The target was an MPN domain-containing protein from Flavobacteriaceae.

Target sequence: MKRIATFRDYLGELTVTYKRTEKFIKKIGSSQDAAEFMRPYFEQCMDHQEEFKVLHLNNSNQVVNIHHVSSGSDVGTVVDVKAVVRNILHINTKSAILIHNHPSGGTKFSQSDIDLTRKIKEACLLFDIVVLDSLIITRETYRSMADEGVI

Starting minibinder sequence: QSAIFFFLRILIERMGDETREVFLLALDIVEEEIAELEENEDADPERRKYVKKRVRKVEKVIARQAKEFIRRQ

The predicted pose of the binder on its target:
Amino acid sequence: MKRIATFRDYLGELTVTYKRTEKFIKKIGSSQDAAEFMRPYFEQCMDHQEEFKVLHLNNSNQVVNIHHVSSGSDVGTVVDVKAVVRNILHINTKSAILIHNHPSGGTKFSQSDIDLTRKIKEACLLFDIVVLDSLIITRETYRSMADEGVI
Amino acid sequence: QSAIFFFLRILIERMGDETREVFLLALDIVEEEIAELEENEDADPERRKYVKKRVRKVEKVIARQAKEFIRRQ
């Protein structure tokens, strides 16, 4: 997918824009909806490498953007919180969902995952942007911090 | 401008560690946006408008929350 500037010249970062083959825009109504929507974007890395992505939603919970943030070992300790928040602010949507995969198949939230999510959520809230959830995706399943009351 | 951000950083120093980190992050982001506009003489007027609006938002939110934190001391 090629880089697309969604707001004039302010984006020097790689942004993945959701592209639909039909007229309808995908609406996210649950953690399951978000996981199902995002799973194809993790197919290349699912069993090989952790990746961290952010799903951007408008006020109607419709997908407007997907941002690939990082790849590598243990995403919870290497994600650049400033880059994540800066990108969310540049897209200027009202809510976001954080997603990463676990190649091992484990779905336990590490303390690093929780700390990262809380920091991003607090920073976004300063700008009236709500981080709705943080998901772990594996080949077989997903888990949601919001569904489990972690956030 | 930068004088306001300098003053806001002074207020932030009195806050708790987690809040301080988050607010410093927000100021860093906004300062970077301003610097990018200043280096681009032909910056799109719409881009300048967005950045100016974000700067005011950051100033207002941080100043209000820093004042509330100090008041609760």

All structures and effects on binding described here are computed predictions, not experimental measurements.

## Variant 1: R47S+Q65P

R47S+Q65P was compared with the parent, initially the starting design, and its predicted binding was worse. Both positions lay in binder helix 3, where R47 had grazed target H90 and Q65 had made no lasting contact. The variant could not be placed reliably on the target. Proline may have disrupted the helix, but the replacements were not tested separately.

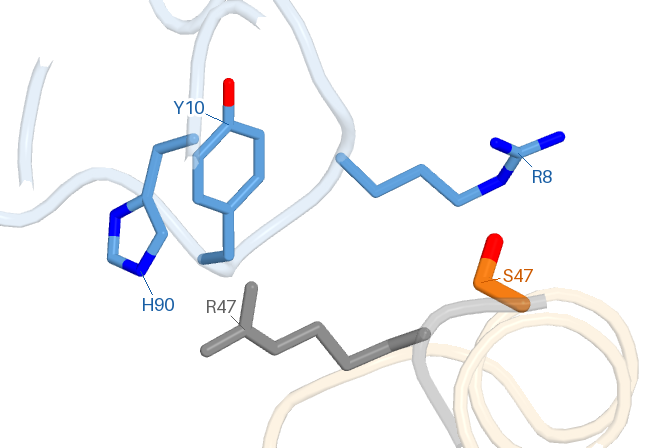
R47S overlaid on the parent's pose near target H90, with the old side chain gray, the new one orange and target residues blue. Throughout, dashed lines are the polar contacts of just the one model drawn; the text goes by what most predictions agree on, which may be fewer bonds.

## Variant 2: V22I

The V22I variant was predicted to bind more strongly and became the parent. In binder helix 2, valine had rested against target E122, A123 and L126. Isoleucine kept the first two contacts, while binder V61 also lost its packing against target L126. Its extra carbon may have improved the fit, although the contacts alone did not explain the gain.

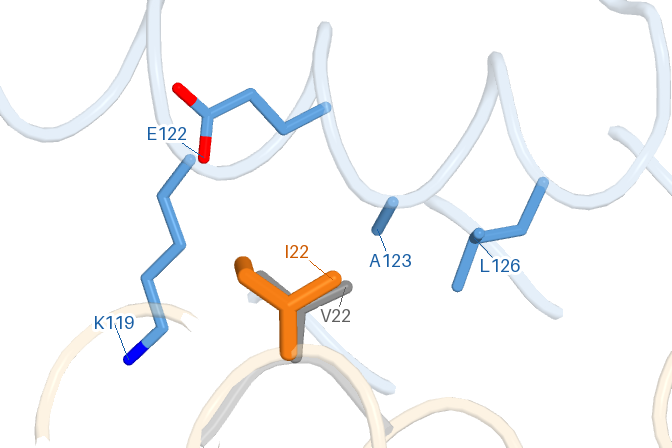
V22I beside target K119, E122, A123 and L126.

## Variant 3: F23H+L25N

Judged against the parent, the modelled hold of F23H+L25N was far looser. In helix 2, F23 had covered target L126, and L25 had lain against target V81 and K82. No dependable binding arrangement emerged, probably because more polar side chains now faced these largely nonpolar surfaces.

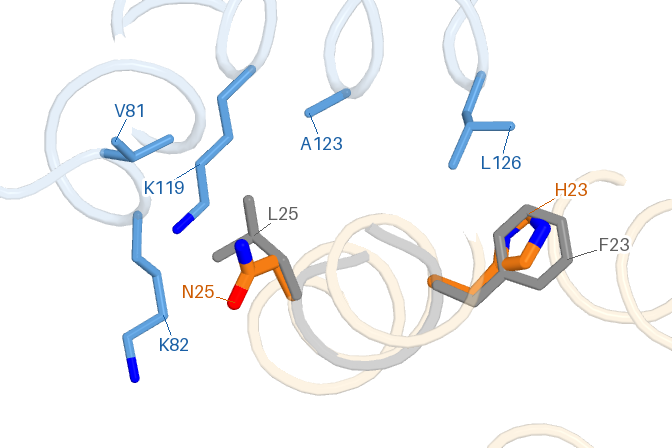
F23H+L25N overlaid on the parent's pose near target V81, K82 and L126.

## Variant 4: D28E+Y50Q+R54N

With D28E+Y50Q+R54N, the predicted association improved, and all three replacements were kept. In helix 2, D28 had only brushed target K82, whereas the longer glutamate formed a salt bridge with it. In helix 3, Q50 gave up tyrosine's hydrogen bond and close packing with target N92. N54 lost arginine's packing and backbone hydrogen bond with target L89 but still touched target F127, which binder K57 now also contacted. The salt bridge was a plausible, though unproven, source of the gain.

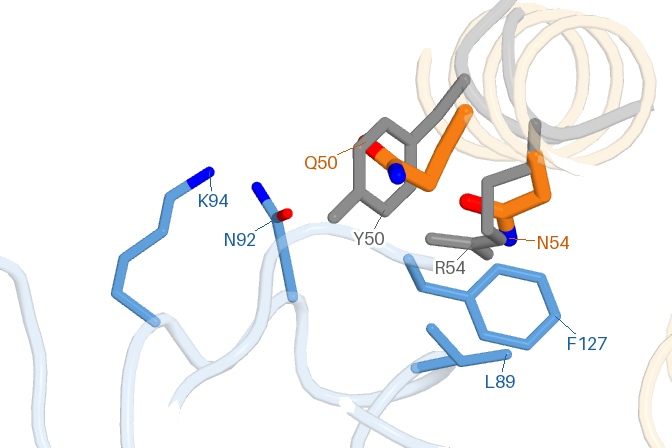
Y50Q and R54N near target L89, N92 and F127.

## Variant 5: F23A+N54L

F23A+N54L was predicted to weaken binding. Alanine lost the ring's contact with target L126, and binder L25, V30 and R47 each lost a packing contact. L54 reached target L89 as well as F127, and binder E33 gained a salt bridge to target R86. These additions apparently did not make up for the losses.

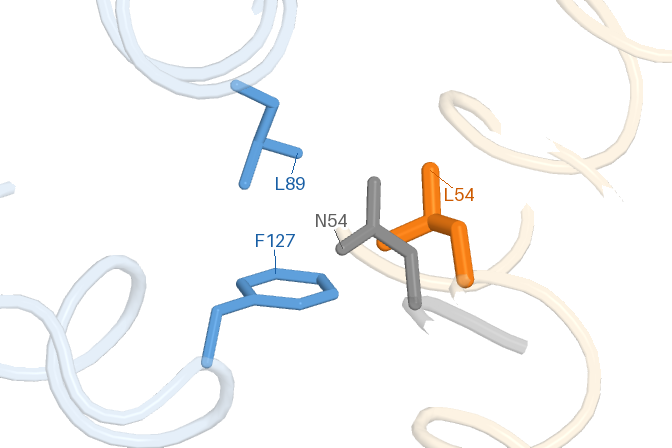
N54L beside target L89 and F127.

## Variant 6: I22D+N54F

When I22D+N54F was set against the parent, its predicted binding was far worse. I22 had lain against target K119, E122, A123 and L126, and N54 against target F127. The variant had no reliable placement. Aspartate presumably suited neither the nonpolar surface nor the negative charge of target E122, though the bulk of F54 may also have mattered.

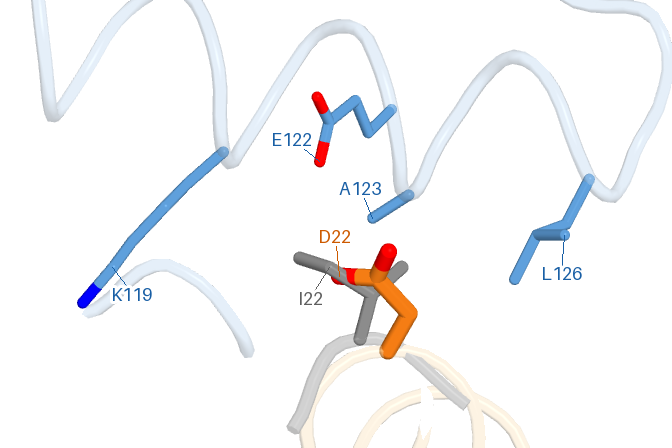
I22D beside target K119, E122, A123 and L126.

## Variant 7: L25T

The L25T variant was a weaker binder in the prediction. Leucine had spanned target V81 and K82, but threonine reached only K82. Binder I22 and R47 also stopped packing against target L126 and H90, respectively. This single replacement suggested that position 25 needed leucine's nonpolar reach.

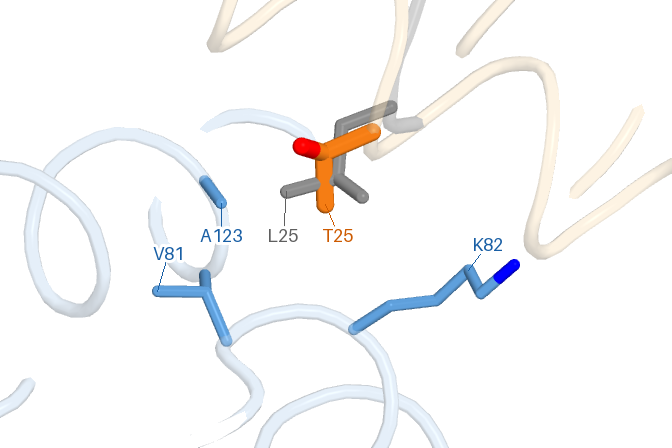
L25T beside target V81 and K82.

## Variant 8: F23Y+V61A

The computed hold of F23Y+V61A was firmer, and it became the parent. Tyrosine preserved the aromatic packing against target L126, while A61 in helix 3 skimmed that residue as valine had. With the contacts essentially unchanged, the gain could not be assigned to either replacement.

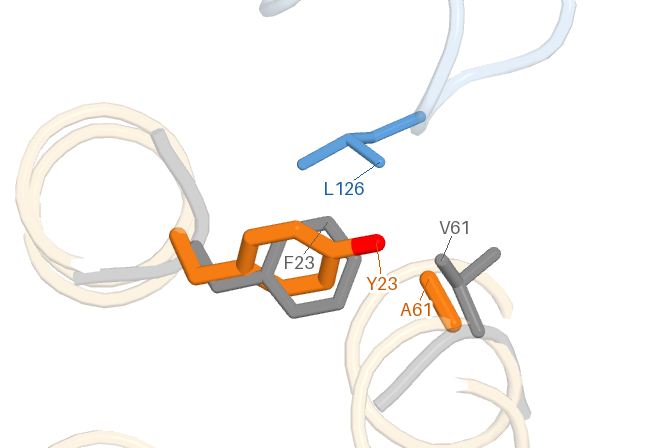
F23Y+V61A around target L126.

## Variant 9: E21A+K57N

With E21A+K57N, the modelled association deteriorated. Alanine removed the salt bridge from E21, in helix 2, to target K119. In helix 3, K57 had formed a salt bridge with target D128 and a hydrogen bond to the backbone of target F127, packing against both. Asparagine retained only the F127 packing. Either set of losses could have been responsible.

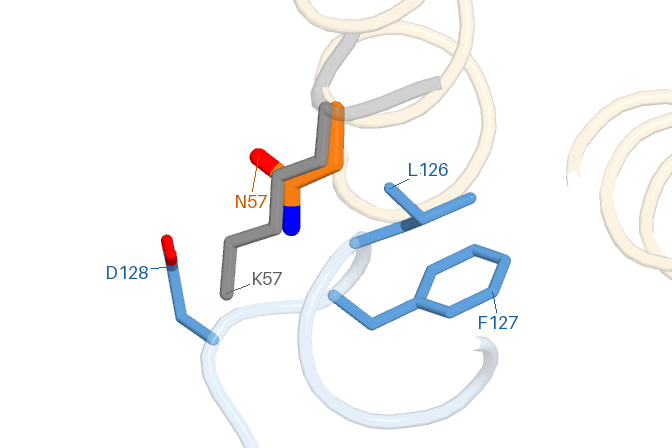
K57N near target F127 and D128.

## Variant 10: L25V+I29F

L25V+I29F was predicted to weaken binding greatly. The binder shifted, so that V25 left target V81 and occupied the surface of target K82, V85 and R86 that I29 had covered. F29 moved to target L89 and F127, and binder E28 and E32 lost their salt bridges to target K82. A smaller side chain one helical turn from a bulkier one apparently put helix 2 out of register.

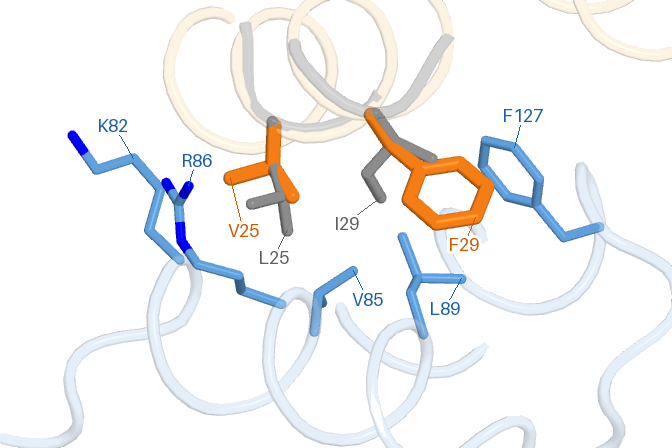
L25V+I29F near target K82, V85, R86, L89 and F127, with the parent overlaid on the new pose.

## Variant 11: I10A+K57L

The predicted binding of I10A+K57L was about equivalent, so the parent was retained. Position 10, in helix 1, made no persistent target contact with either side chain. L57 still lay against target F127 but lost lysine's salt bridge and hydrogen bond. Those bonds thus seemed dispensable, which cast suspicion on E21A in variant 9, although leucine may simply have been a better substitute than asparagine.

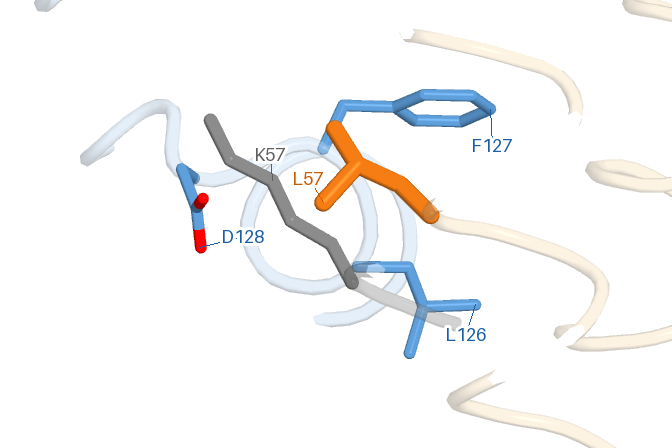
K57L near target F127 and D128.

## Variant 12: A26I+E33D

A26I+E33D was modelled as a weaker binder than the parent. In helix 2, A26 had touched only target F127, whereas isoleucine also met target A123 and L126. D33 formed a salt bridge with target R86, which E33 had merely grazed, while binder E32 lost its packing there. Added contacts therefore did not ensure improvement, and isoleucine may have crowded a closely fitted site.

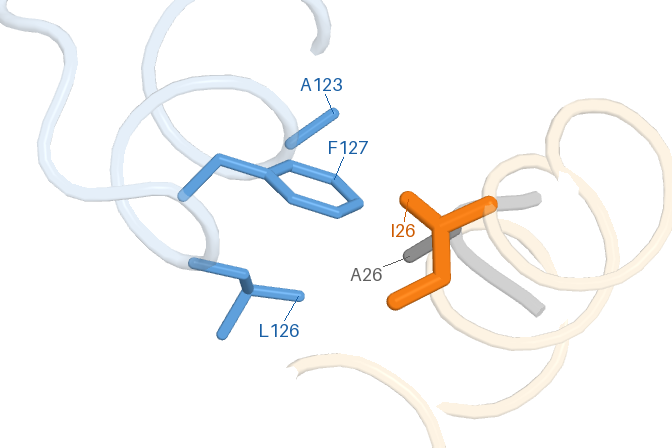
A26I against target A123, L126 and F127.

## Variant 13: A43V+V58L

The predicted hold of A43V+V58L was firmer, and both replacements were carried forward. Position 43, in a binder loop, remained out of steady contact. In helix 3, V58 had packed against target F127, but leucine only brushed L126 and F127. Binder E36 lost a salt bridge to target R86, binder E32 lost packing, and binder K53 approached the like-charged target K94. These changes did not explain the gain, which might have arisen within the binder's own fold.

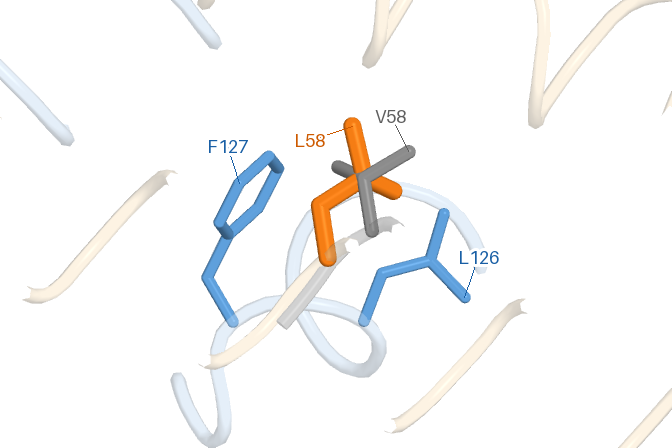
V58L near target L126 and F127.

## Variant 14: E18A+E41P

With E18A+E41P, the predicted association held about level, and the parent stayed. Neither position 18 in helix 2 nor position 41 in a loop contacted the target consistently, before or after. Loops often accommodate proline more readily than helices do.

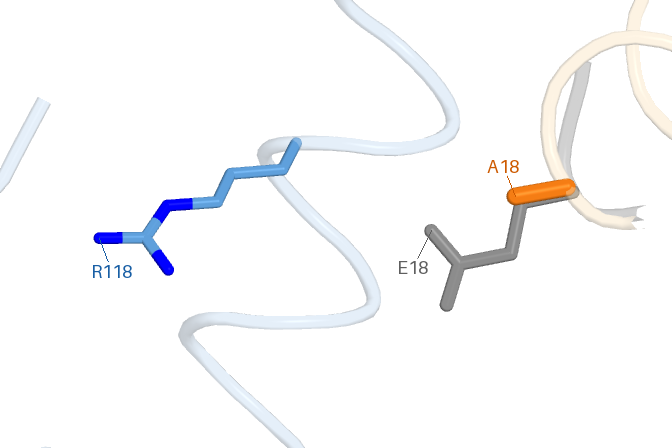
E18A near target R118.

## Variant 15: A26E+E32H+R47D

A26E+E32H+R47D was predicted to weaken binding severely, and no credible complex emerged. Glutamate put a charge where A26 had met target F127. Histidine replaced the acid that had paired with target K82 and R86, and aspartate replaced the arginine that had hydrogen-bonded to target H90. Burying a charge at position 26 was probably costly, but all three may have contributed.

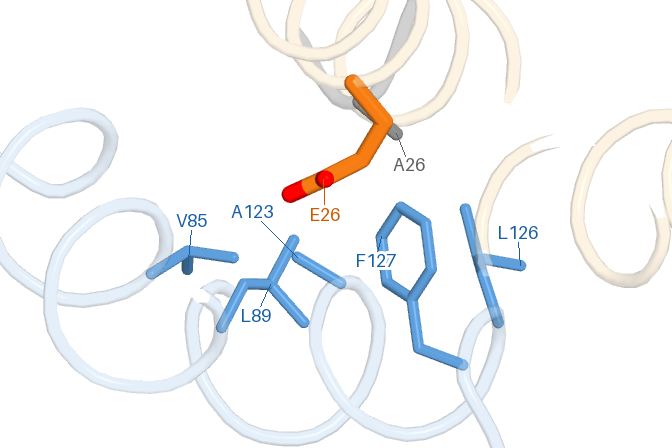
A26E overlaid on the parent's pose among target V85, L89, A123, L126 and F127.

## Variant 16: E28W+Q50L+A61L

Compared with the parent, the computed binding of E28W+Q50L+A61L was far worse. Tryptophan exchanged the salt bridge to target K82 for a glancing contact. L50 lay against the polar target N92, as glutamine had. L61 and binder I22 gained packing against target L126, while binder K57 lost its packing against target D128. The lost salt bridge would fit the reading of variant 4, though crowding at position 61 was also possible.

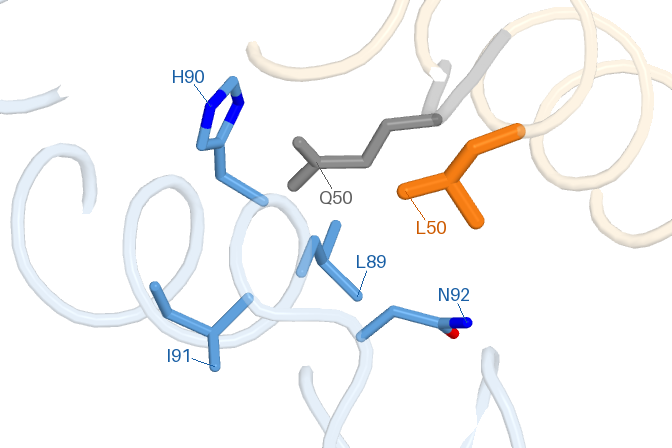
Q50L near target L89, H90 and N92.

## Variant 17: V55L+K57L

V55L+K57L was predicted to be roughly equivalent to the parent and was not kept. Position 55, in helix 3, had no stable target contact before or after. L57 packed against target F127 and D128 without lysine's polar bonds, again suggesting that nonpolar contact sufficed there.

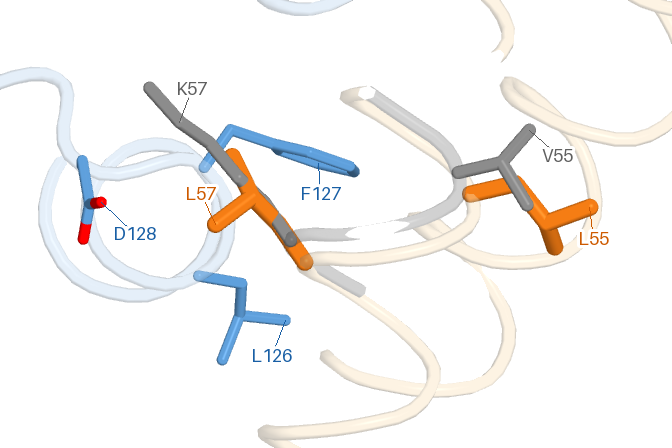
V55L+K57L near target L126, F127 and D128.

## The resulting design

Variant 13 was the best overall, with far better predicted binding than the starting design and a confidently modelled interface. It carried V22I+F23Y+D28E+A43V+Y50Q+R54N+V58L+V61A.

Final sequence: QSAIFFFLRILIERMGDETREIYLLALEIVEEEIAELEENEDVDPERRKQVKKNVRKLEKAIARQAKEFIRRQ

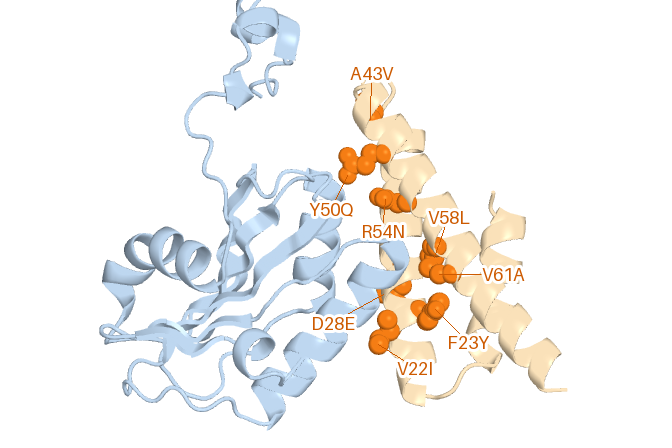
The final complex, with the target pale blue, the binder pale orange and side chains that differ from the start as orange spheres.

The predictions favored a nonpolar face on binder helix 2, fitted to two helices of the target. This meant isoleucine at 22 against target E122 and A123, a ring such as tyrosine at 23 over target L126, leucine at 25 against target V81 and K82, and isoleucine at 29 against target K82, V85 and R86. Binder A26 and V30 met target F127. Along the edge, glutamates were favored at 21 for target K119, at 28 for target K82, and at 32 for target K82 and R86.

Helix 3 added binder R47 against target H90, Q50 against target N92, and N54 and K57 against target F127, with leucine serving about as well at 57.

The predictions disfavored variants with acids at 22 or 26, shorter or polar side chains at 25, histidine or alanine at 23, added bulk at 26, 29 or 61, lost edge glutamates, or proline in helix 3. Only positions 22 and 25 were tested alone, so the other preferences remained inferences from combined replacements.